The binder covers a stretch of helices, short strands and loops on a putative GAF sensor protein from Actinoplanes. This surface mixes aromatic and aliphatic side chains with acidic and other polar groups, and it extends to the target's C-terminal tail. The binder is a 67-residue minibinder with two helices, the first of which makes most of the contacts.

Target sequence: MNTITTTELFSRLGQPARIQQIARYDVFDSTLQAQLDALSARTADLLGTPVSMVSVVLDSSQFIIGQHGVPGWMAEVQGTPAEWALCSHTVLAGEPYCIADGTVDPVHADNPLFAMAPIRSYAGVPLTDDSGHVLGAHCVIDVVPRTFTDADIATLTTGATEAMRLLTEHRTRPHPAG

Starting binder: MIKPHGKAFEKLLRLLKEFSRLQRERIYAIMARHFFPNASGEIRERIEREIERLQRLADEVWRKIRQ

The predicted pose of the binder on its target:
């Protein structure tokens, strides 16, 4: 069985150039969070899923920077270890990543999140910025097994494009050379 | 499995909140490095030490989560 060790996952996610690009965005801005919550609600409605999120994935942690419908405990924590985050796999793939049923998926079946929340299916699309680095993902989660179609992925991709536009509006710049 | 309202679950949530808090502080320290690219070598070293310290603390919390 293919399992990614914690060390392996952290190494692949922890490329310095990627982390430095993430650091250019004010990902915890409250206006941005409100905008990404609204976006996530729209995506959830369009795809008919109870949950949608926008995430940023660091080397060892995932931050949930926008969401609709996550369990109350997850909304309070606003993040997970990267090892538990399904979006870590979307980031590493750099392309849409889908799980039709996580409880029988050979990669994800032992993920503790499936015991902590009624998660069965997932579709995620990478948030790729203008430097070509993947910062995180825009995703949906359903409580039943589901095969997401090309049309579903196209809808999710439109949401990811809007999420990146909003993130770019909150990109910080270094202090002028002083 | 852990039930959503038990004492074991509440402990897990506290650990997850602490992990998330430490990692948020760490990314803010990384942002400071980006924000002040011309900082003196001593200031840069202090920022790097803070990033490393926060990672070590987060690793300790992560070990407790994995138990």
């Amino acid at each position: 069985m293919n399992t990614i060790t914690t060390t392996e996952l952290f190494s692949r996610l922890g490329q310095p150039a990627r982390i430095q690009q993430i650091a250019r965005y004010d990902v915890f801005d409250s206006t941005l969070q409100a905008q990404l919550d609204a976006l996530s609600a729209r995506t959830a409605d369009l795809l008919g899923t109870p949950v949608s999120m926008v995430s940023v994935v660091l080397d060892s942690s995932q931050f949930i920077i926008g969401q609709h419908g996550v369990p109350g405990w997850m909304a309070e924590v606003q993040g997970t270890p990267a090892e538990w985050a399904l979006c870590s796999h979307t980031v590493l793939a750099g392309e849409p990543y889908c799980i039709a049923d996580g409880t029988v998926d050979p990669v994800h079946a032992d993920n503790p999140l499936f015991a902590m929340a009624p998660i069965r299916s997932y579709a995620g699309v990478p948030l790729t910025d203008d430097s070509g680095h993947v910062l995180g993902a825009h995703c949906v989660i359903d409580v039943v097994p589901r095969t997401f179609t090309d049309a579903d992925i196209a809808t999710l991709t439109t949401g990811a494009t809007e999420a990146m536009r909003l993130l770019t509006e909150h990109r910080t710049r270094p202090h002028p050379a002083g | 499995m852990i039930k959503p309202h038990g004492k074991a679950f509440e402990k897990l949530l506290r650990l997850l909140k602490e992990f998330s808090r430490l990692q948020r502080e760490r990314i803010y320290a990384i942002m400071a490095r980006h924000f002040f690219p011309n900082a003196s070598g001593e200031i840069r070293e202090r920022i790097e030490r803070e990033i490393e310290r926060l990672q070590r603390l987060a690793d300790e919390v992560w070990r407790k989560i994995r138990q």

All structures here are computed, as is every verdict on whether a substitution strengthens, weakens or maintains binding; nothing is measured. Each variant is made from the best design so far and compared with it.

Problem: In the starting binder's first helix, how does F9->Y + S20->Y affect binding?

Solution: The variant is predicted to bind far more weakly and is dropped. Originally, binder F9 rests against target W73, while binder S20 just grazes target F63, V77 and G79. The variant cannot be placed reliably on the target, so its contacts are unknown. Tyrosine may be too large for the space around position 20, but this pair alone cannot assign the blame.

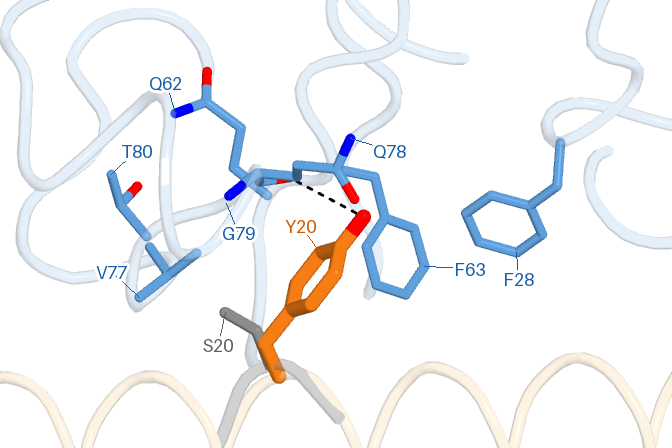
S20->Y, with the old side chain in gray, the new one in orange, and target residues including F63, V77 and G79 in blue. Throughout, dashed lines are the polar contacts of just the one model drawn; the text counts only contacts that most of the models share.

Problem: What follows from R26->A + F35->E, farther along the same helix?

Solution: A predicted loss, so the starting design stays. Alanine removes the salt bridge from binder R26 to target D59. Binder F35 lies against target H175 and shares a backbone hydrogen bond with it, whereas glutamate only brushes that part of the tail. Binder M1 and I27 also lose contacts with target A115 and F63, respectively. Either substitution, or both, could be responsible.

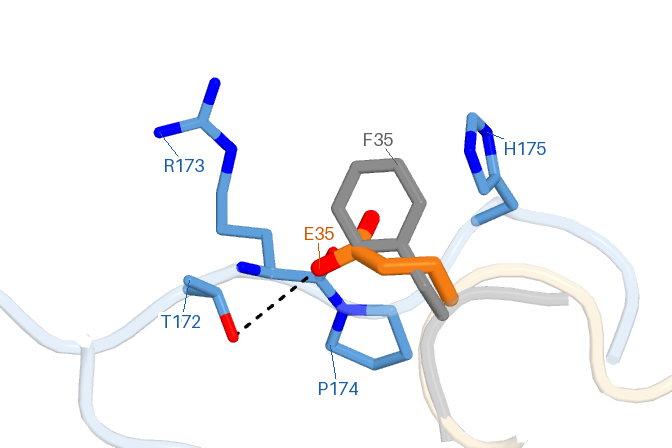
F35->E beside target T172, R173, P174 and H175.

Problem: How does R26->K + H34->V, also in the first helix, compare?

Solution: It performs about the same in silico and is not kept. Lysine preserves the positive charge and the salt bridge to target D59. Binder H34 touches target R24 and P174, while valine meets target Q20 instead. Together with lost contacts at binder M1 and F19, these shifts appear to have little net effect.

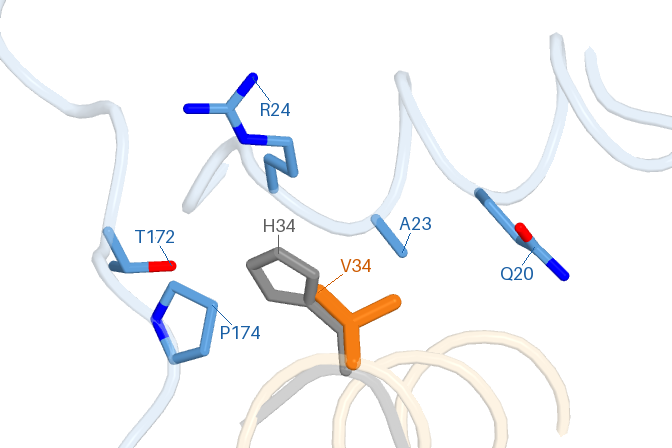
H34->V near target Q20, R24 and P174.

Problem: What happens when Q23->N shortens an amide side chain midway along the first helix?

Solution: Predicted binding is essentially unchanged, and glutamine stays. Both side chains fit against target S61 and F63, but asparagine lacks the hydrogen bond to target S60, suggesting that this bond adds little. At the binder's N-terminus, I2 takes over from M1 against target A115 and also meets target M116.

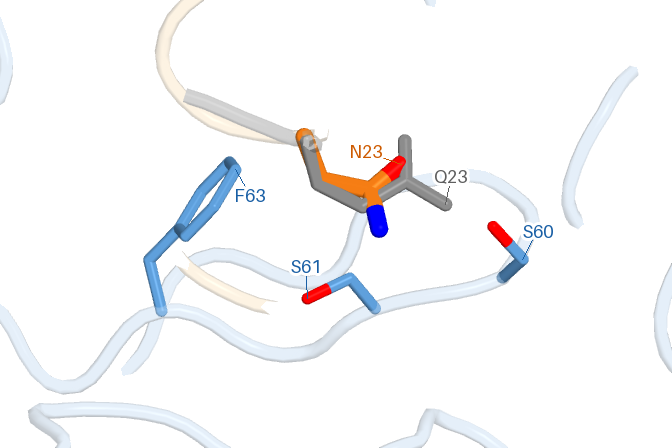
Q23->N with target S60, S61 and F63.

Problem: M31->R puts a charge in place of a hydrophobic side chain in the first helix. What is the result?

Solution: The variant is predicted to bind far more tightly and becomes the best design so far. Methionine simply rests on target A23. Arginine keeps that contact, reaches target D26 and hydrogen-bonds to the backbone of target A23 and Y25. Its long stem can pack much as methionine does, while its tip donates hydrogen bonds beside an acidic residue. This probably explains the gain, which comes even though binder F35 loses its backbone bond to target H175.

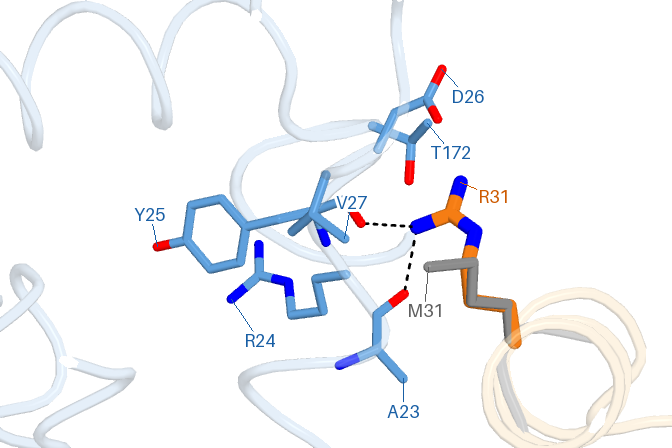
M31->R among target A23, Y25 and D26.

Problem: With binder R31 in place, what does F9->W do?

Solution: The modelled interaction holds steady, and phenylalanine is retained. In this background, binder F9 touches target W73 and M116, and tryptophan touches the same pair. The larger ring finds no additional partner on this hydrophobic patch.

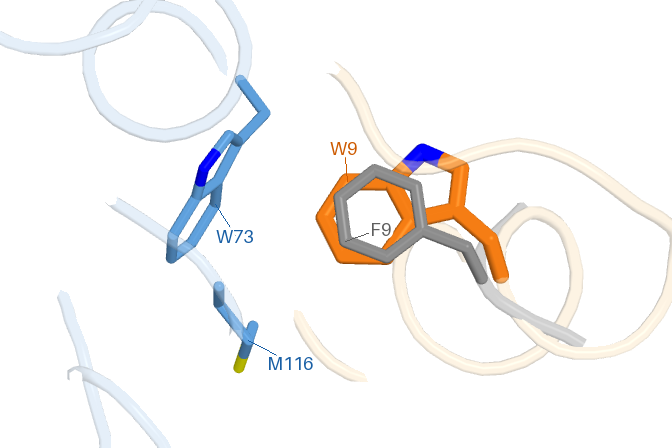
F9->W next to target W73 and M116.

Problem: How does the design respond to R33->K, an exchange of basic residues in the first helix?

Solution: There is no clear predicted change, so the substitution is left behind. Binder R33 only skims target Q20, and lysine makes no lasting contact. The position seems to contribute little to the interface with either residue.

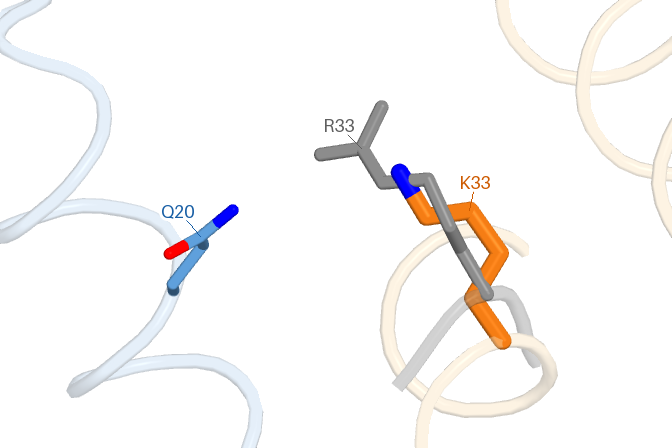
R33->K near target Q20.

Problem: What is the effect of F19->S, in the first helix?

Solution: The variant underperforms in silico and is discarded. The ring of binder F19 lies against target S61 and P81, whereas serine holds no steady contact. Aromatic rings pack well against proline, and a small polar side chain probably leaves that surface uncovered.

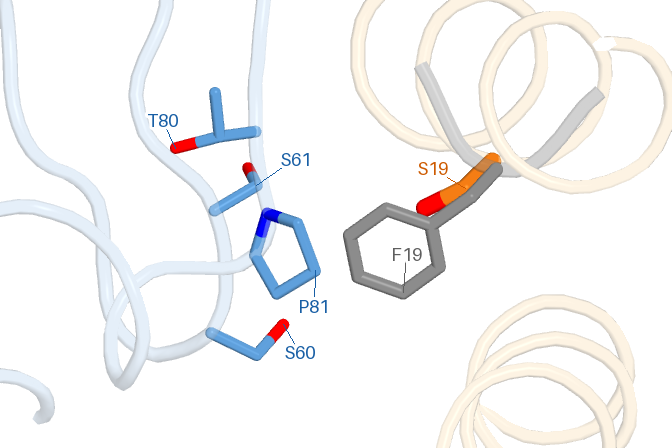
F19->S with target S60, S61, T80 and P81.

Problem: Does M1->V, in the binder's N-terminal loop, alter binding?

Solution: It is predicted to bind about as tightly, and methionine remains. Binder M1 has only a glancing contact with target A115, and valine has no persistent one. There is apparently little to lose at this end of the chain.

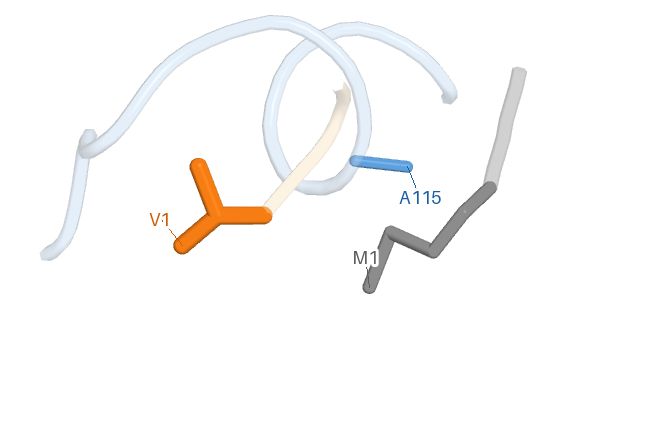
M1->V near target A115, with the old binder superimposed on the new pose.

Problem: How does Q23->N fare now that the binder carries R31?

Solution: It again comes out level in silico and is not adopted. Asparagine keeps the packing against target S61 and F63 and gives up the hydrogen bond to target S60. New contacts elsewhere may compensate: binder F19 meets target S60, binder I30 meets target A23, and binder H34 hydrogen-bonds to the backbone of target Q20.

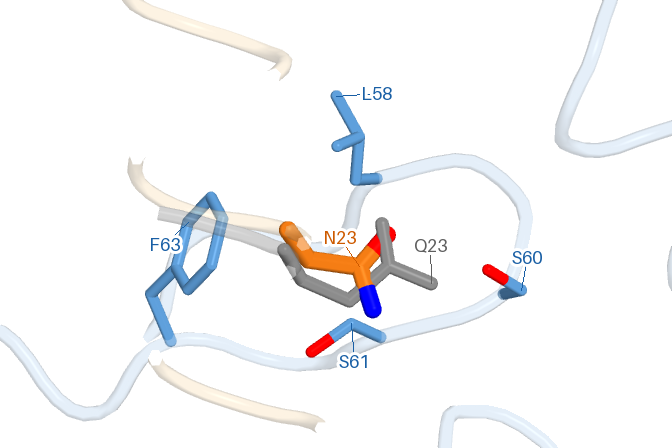
Q23->N beside target L58, S60, S61 and F63.

Problem: S20->I replaces a small polar residue in the first helix with a branched hydrophobic one. What happens?

Solution: The modelled interaction gets stronger, and this variant is now the best design so far. In the preceding design, binder S20 hydrogen-bonds to the backbone of target V77. Isoleucine gives up that bond but nestles among target F63, V77, G79 and T80. Filling this largely nonpolar hollow is probably worth more than a hydrogen bond that water could also supply.

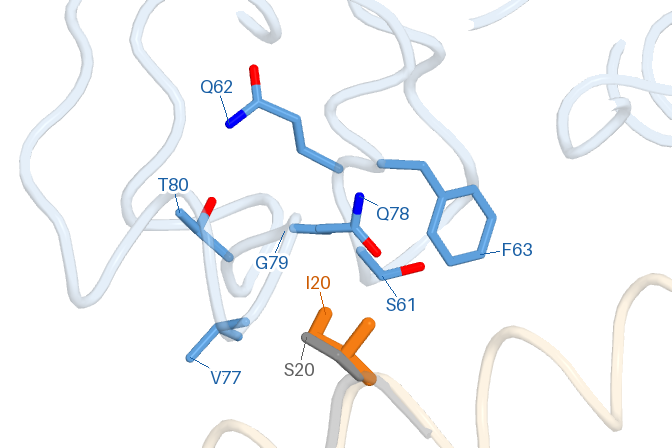
S20->I among target F63, V77, G79 and T80.

Problem: On the binder carrying I20 and R31, what comes of F9->W?

Solution: Predicted binding stays about the same, so phenylalanine stays too. Here binder F9 contacts target W73, and tryptophan adds target M116. Elsewhere, binder R31 loses a hydrogen bond to target T172. Either aromatic side chain seems adequate at position 9.

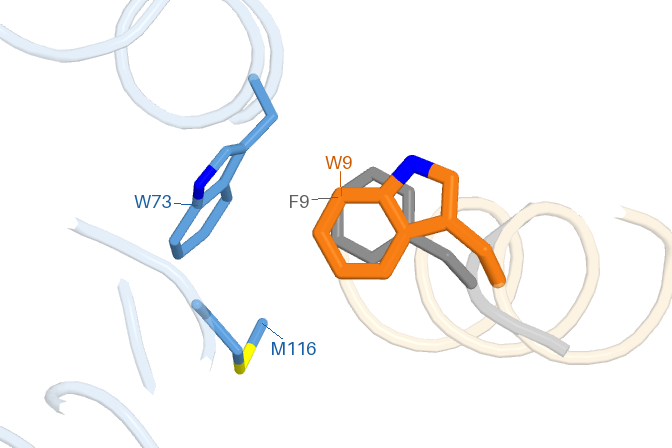
F9->W with target W73 and M116.

Problem: What does R66->Q, near the end of the second helix, do to binding?

Solution: It brings neither a predicted gain nor a loss and is not carried forward. Binder R66 scarcely reaches target T6, and glutamine has no stable partner. A positive charge appears unnecessary at this edge of the interface.

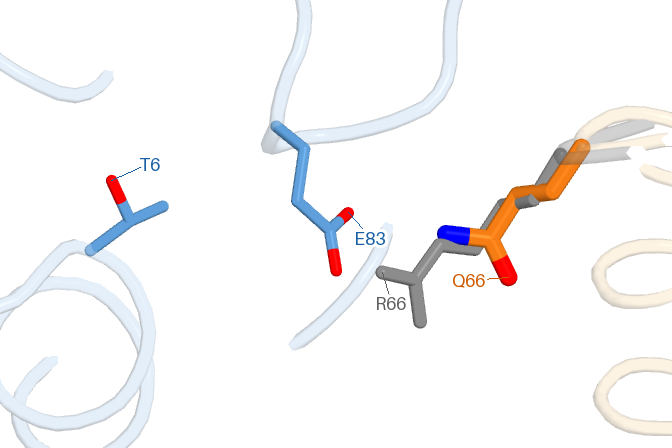
R66->Q with target T6 and E83.

Problem: How does H34->Y, late in the first helix, turn out?

Solution: The variant roughly matches the best design so far in silico, and histidine is kept. Binder H34 hydrogen-bonds to the backbone of target Q20 and leans on target A23 and R24. Tyrosine loses the bond and lies against target Q20, R24 and P174, which looks like an even trade.

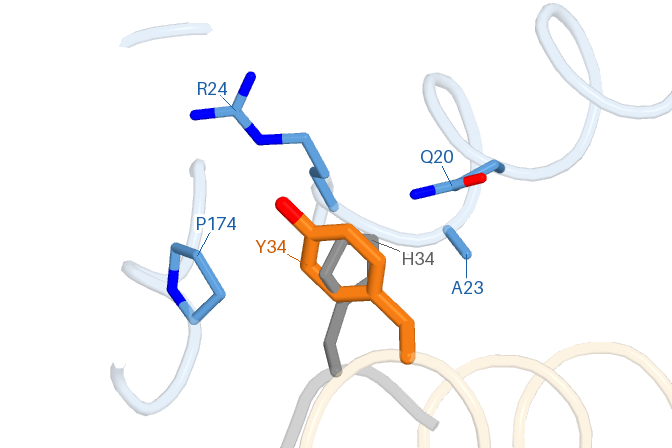
H34->Y beside target Q20, A23, R24 and P174.

Problem: What if R31->M restores the original methionine while binder I20 is present?

Solution: The variant is predicted to bind more weakly, so arginine stays. Binder R31 here hydrogen-bonds to target T172 and to the backbone of target A23, R24 and Y25, and it also touches target A23 and D26. Methionine keeps only the packing against target A23. The reversal supports the idea that arginine's polar tip supplies its advantage.

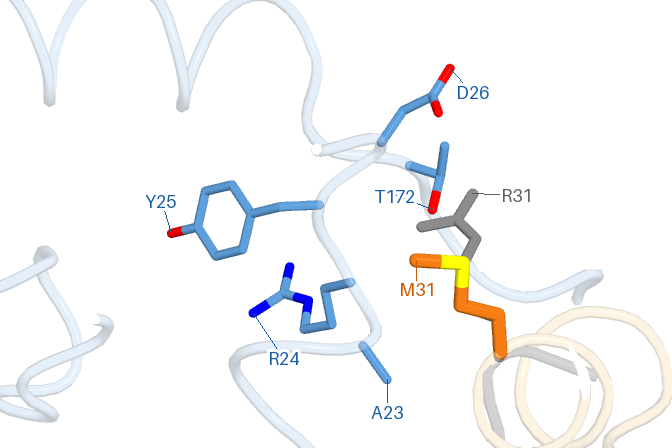
R31->M with target A23, R24, Y25, D26 and T172.

Problem: How does I20->Y, from an aliphatic side chain to an aromatic one, perform?

Solution: It produces a large predicted loss and is rejected. Tyrosine still touches target F63 and G79, but exchanges target V77 and T80 for Q78. Binder R24 also loses contact with target F63, and binder R31 loses its bond to target T172. The long, rigid ring probably fits the hollow poorly and disturbs the surrounding interface. Tyrosine at this position could therefore also account for the result of F9->Y + S20->Y.

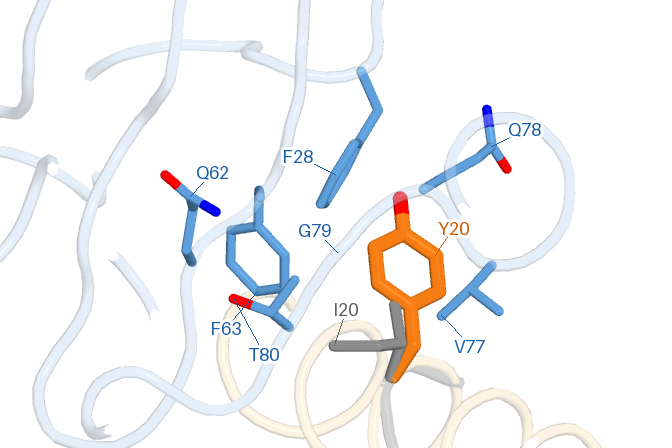
I20->Y among target F63, V77, Q78, G79 and T80.

Problem: What results from L16->F, one helical turn away?

Solution: The modelled interaction gets weaker, and leucine is retained. Binder L16 sits against target V77, P81 and W84. Phenylalanine keeps the last two, leaves V77 and reaches target W73 and M116, while binder F19 and W62 gain contacts too. These contacts do not readily explain the loss, though a flat ring may match the site's shape less well than leucine.

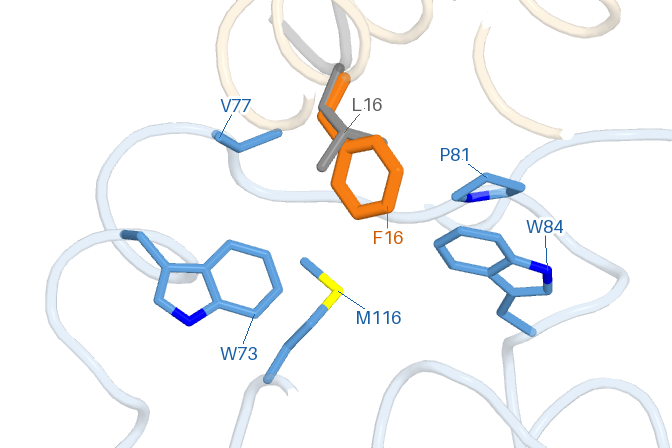
L16->F with target W73, V77, P81, W84 and M116.

Problem: What is the combined effect of I27->L + F35->R, both in the first helix?

Solution: The variant outperforms the best design so far in silico and replaces it. Leucine keeps isoleucine's hydrophobic contacts with target F28, L58 and F63, but not the one with target A23. Binder position 35 trades packing against target T172 for a backbone-to-backbone hydrogen bond with target H175, a bond that does not itself require arginine.

Nearby, binder R31 gains a salt bridge to target D26 and packing against target Y25, while losing its bond to the backbone of target R24. Binder H34 picks up target P174. This end of the helix may be better seated, but neither substitution is tested alone, so neither can take the credit.

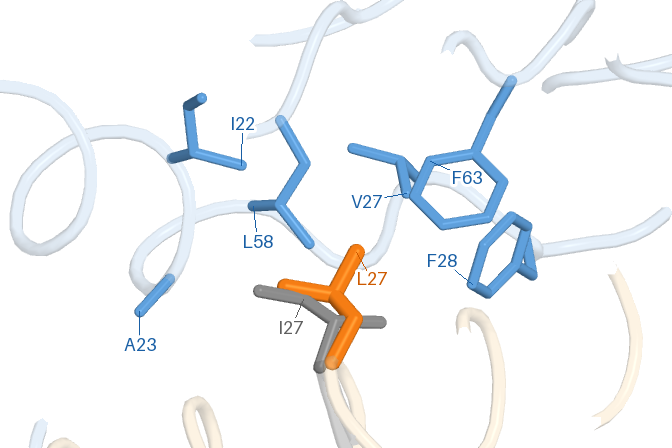
I27->L among target A23, F28, L58 and F63.

The best design overall carries S20->I + I27->L + M31->R + F35->R. It is predicted to bind far more tightly than the starting binder, and its interface is modelled with confidence.

Final binder: MIKPHGKAFEKLLRLLKEFIRLQRERLYAIRARHRFPNASGEIRERIEREIERLQRLADEVWRKIRQ

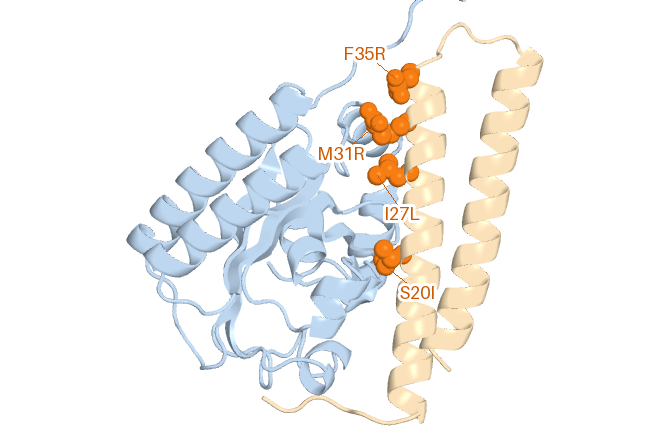
The final complex, with the target in pale blue, the binder in pale orange and the side chains that differ from the start as orange spheres.

Against this target, the predictions favor a helix with closely fitted hydrophobic side chains and well-placed basic ones. The clearest preferences are for arginine at binder position 31, bonding to the target backbone beside D26, and isoleucine at 20, filling the hollow by target F63 and V77. They also favor leucine over phenylalanine at 16 and phenylalanine over serine at 19, both against target P81. Leucine at 27 and arginine at 35 are favored as a pair. A positive charge at binder position 26, facing target D59, looks worth keeping, although the evidence comes only from paired substitutions.

In the final model, binder L12, L13, W62 and I65 extend the hydrophobic contact over target M116, W73 and W84, and binder K17 pairs with target E76, but none of these is varied. Binder positions 1, 9, 23, 33, 34 and 66 each tolerate a single substitution with little predicted effect. The computed results argue against tyrosine at 20, phenylalanine at 16, serine at 19 and the combination of alanine at 26 with glutamate at 35.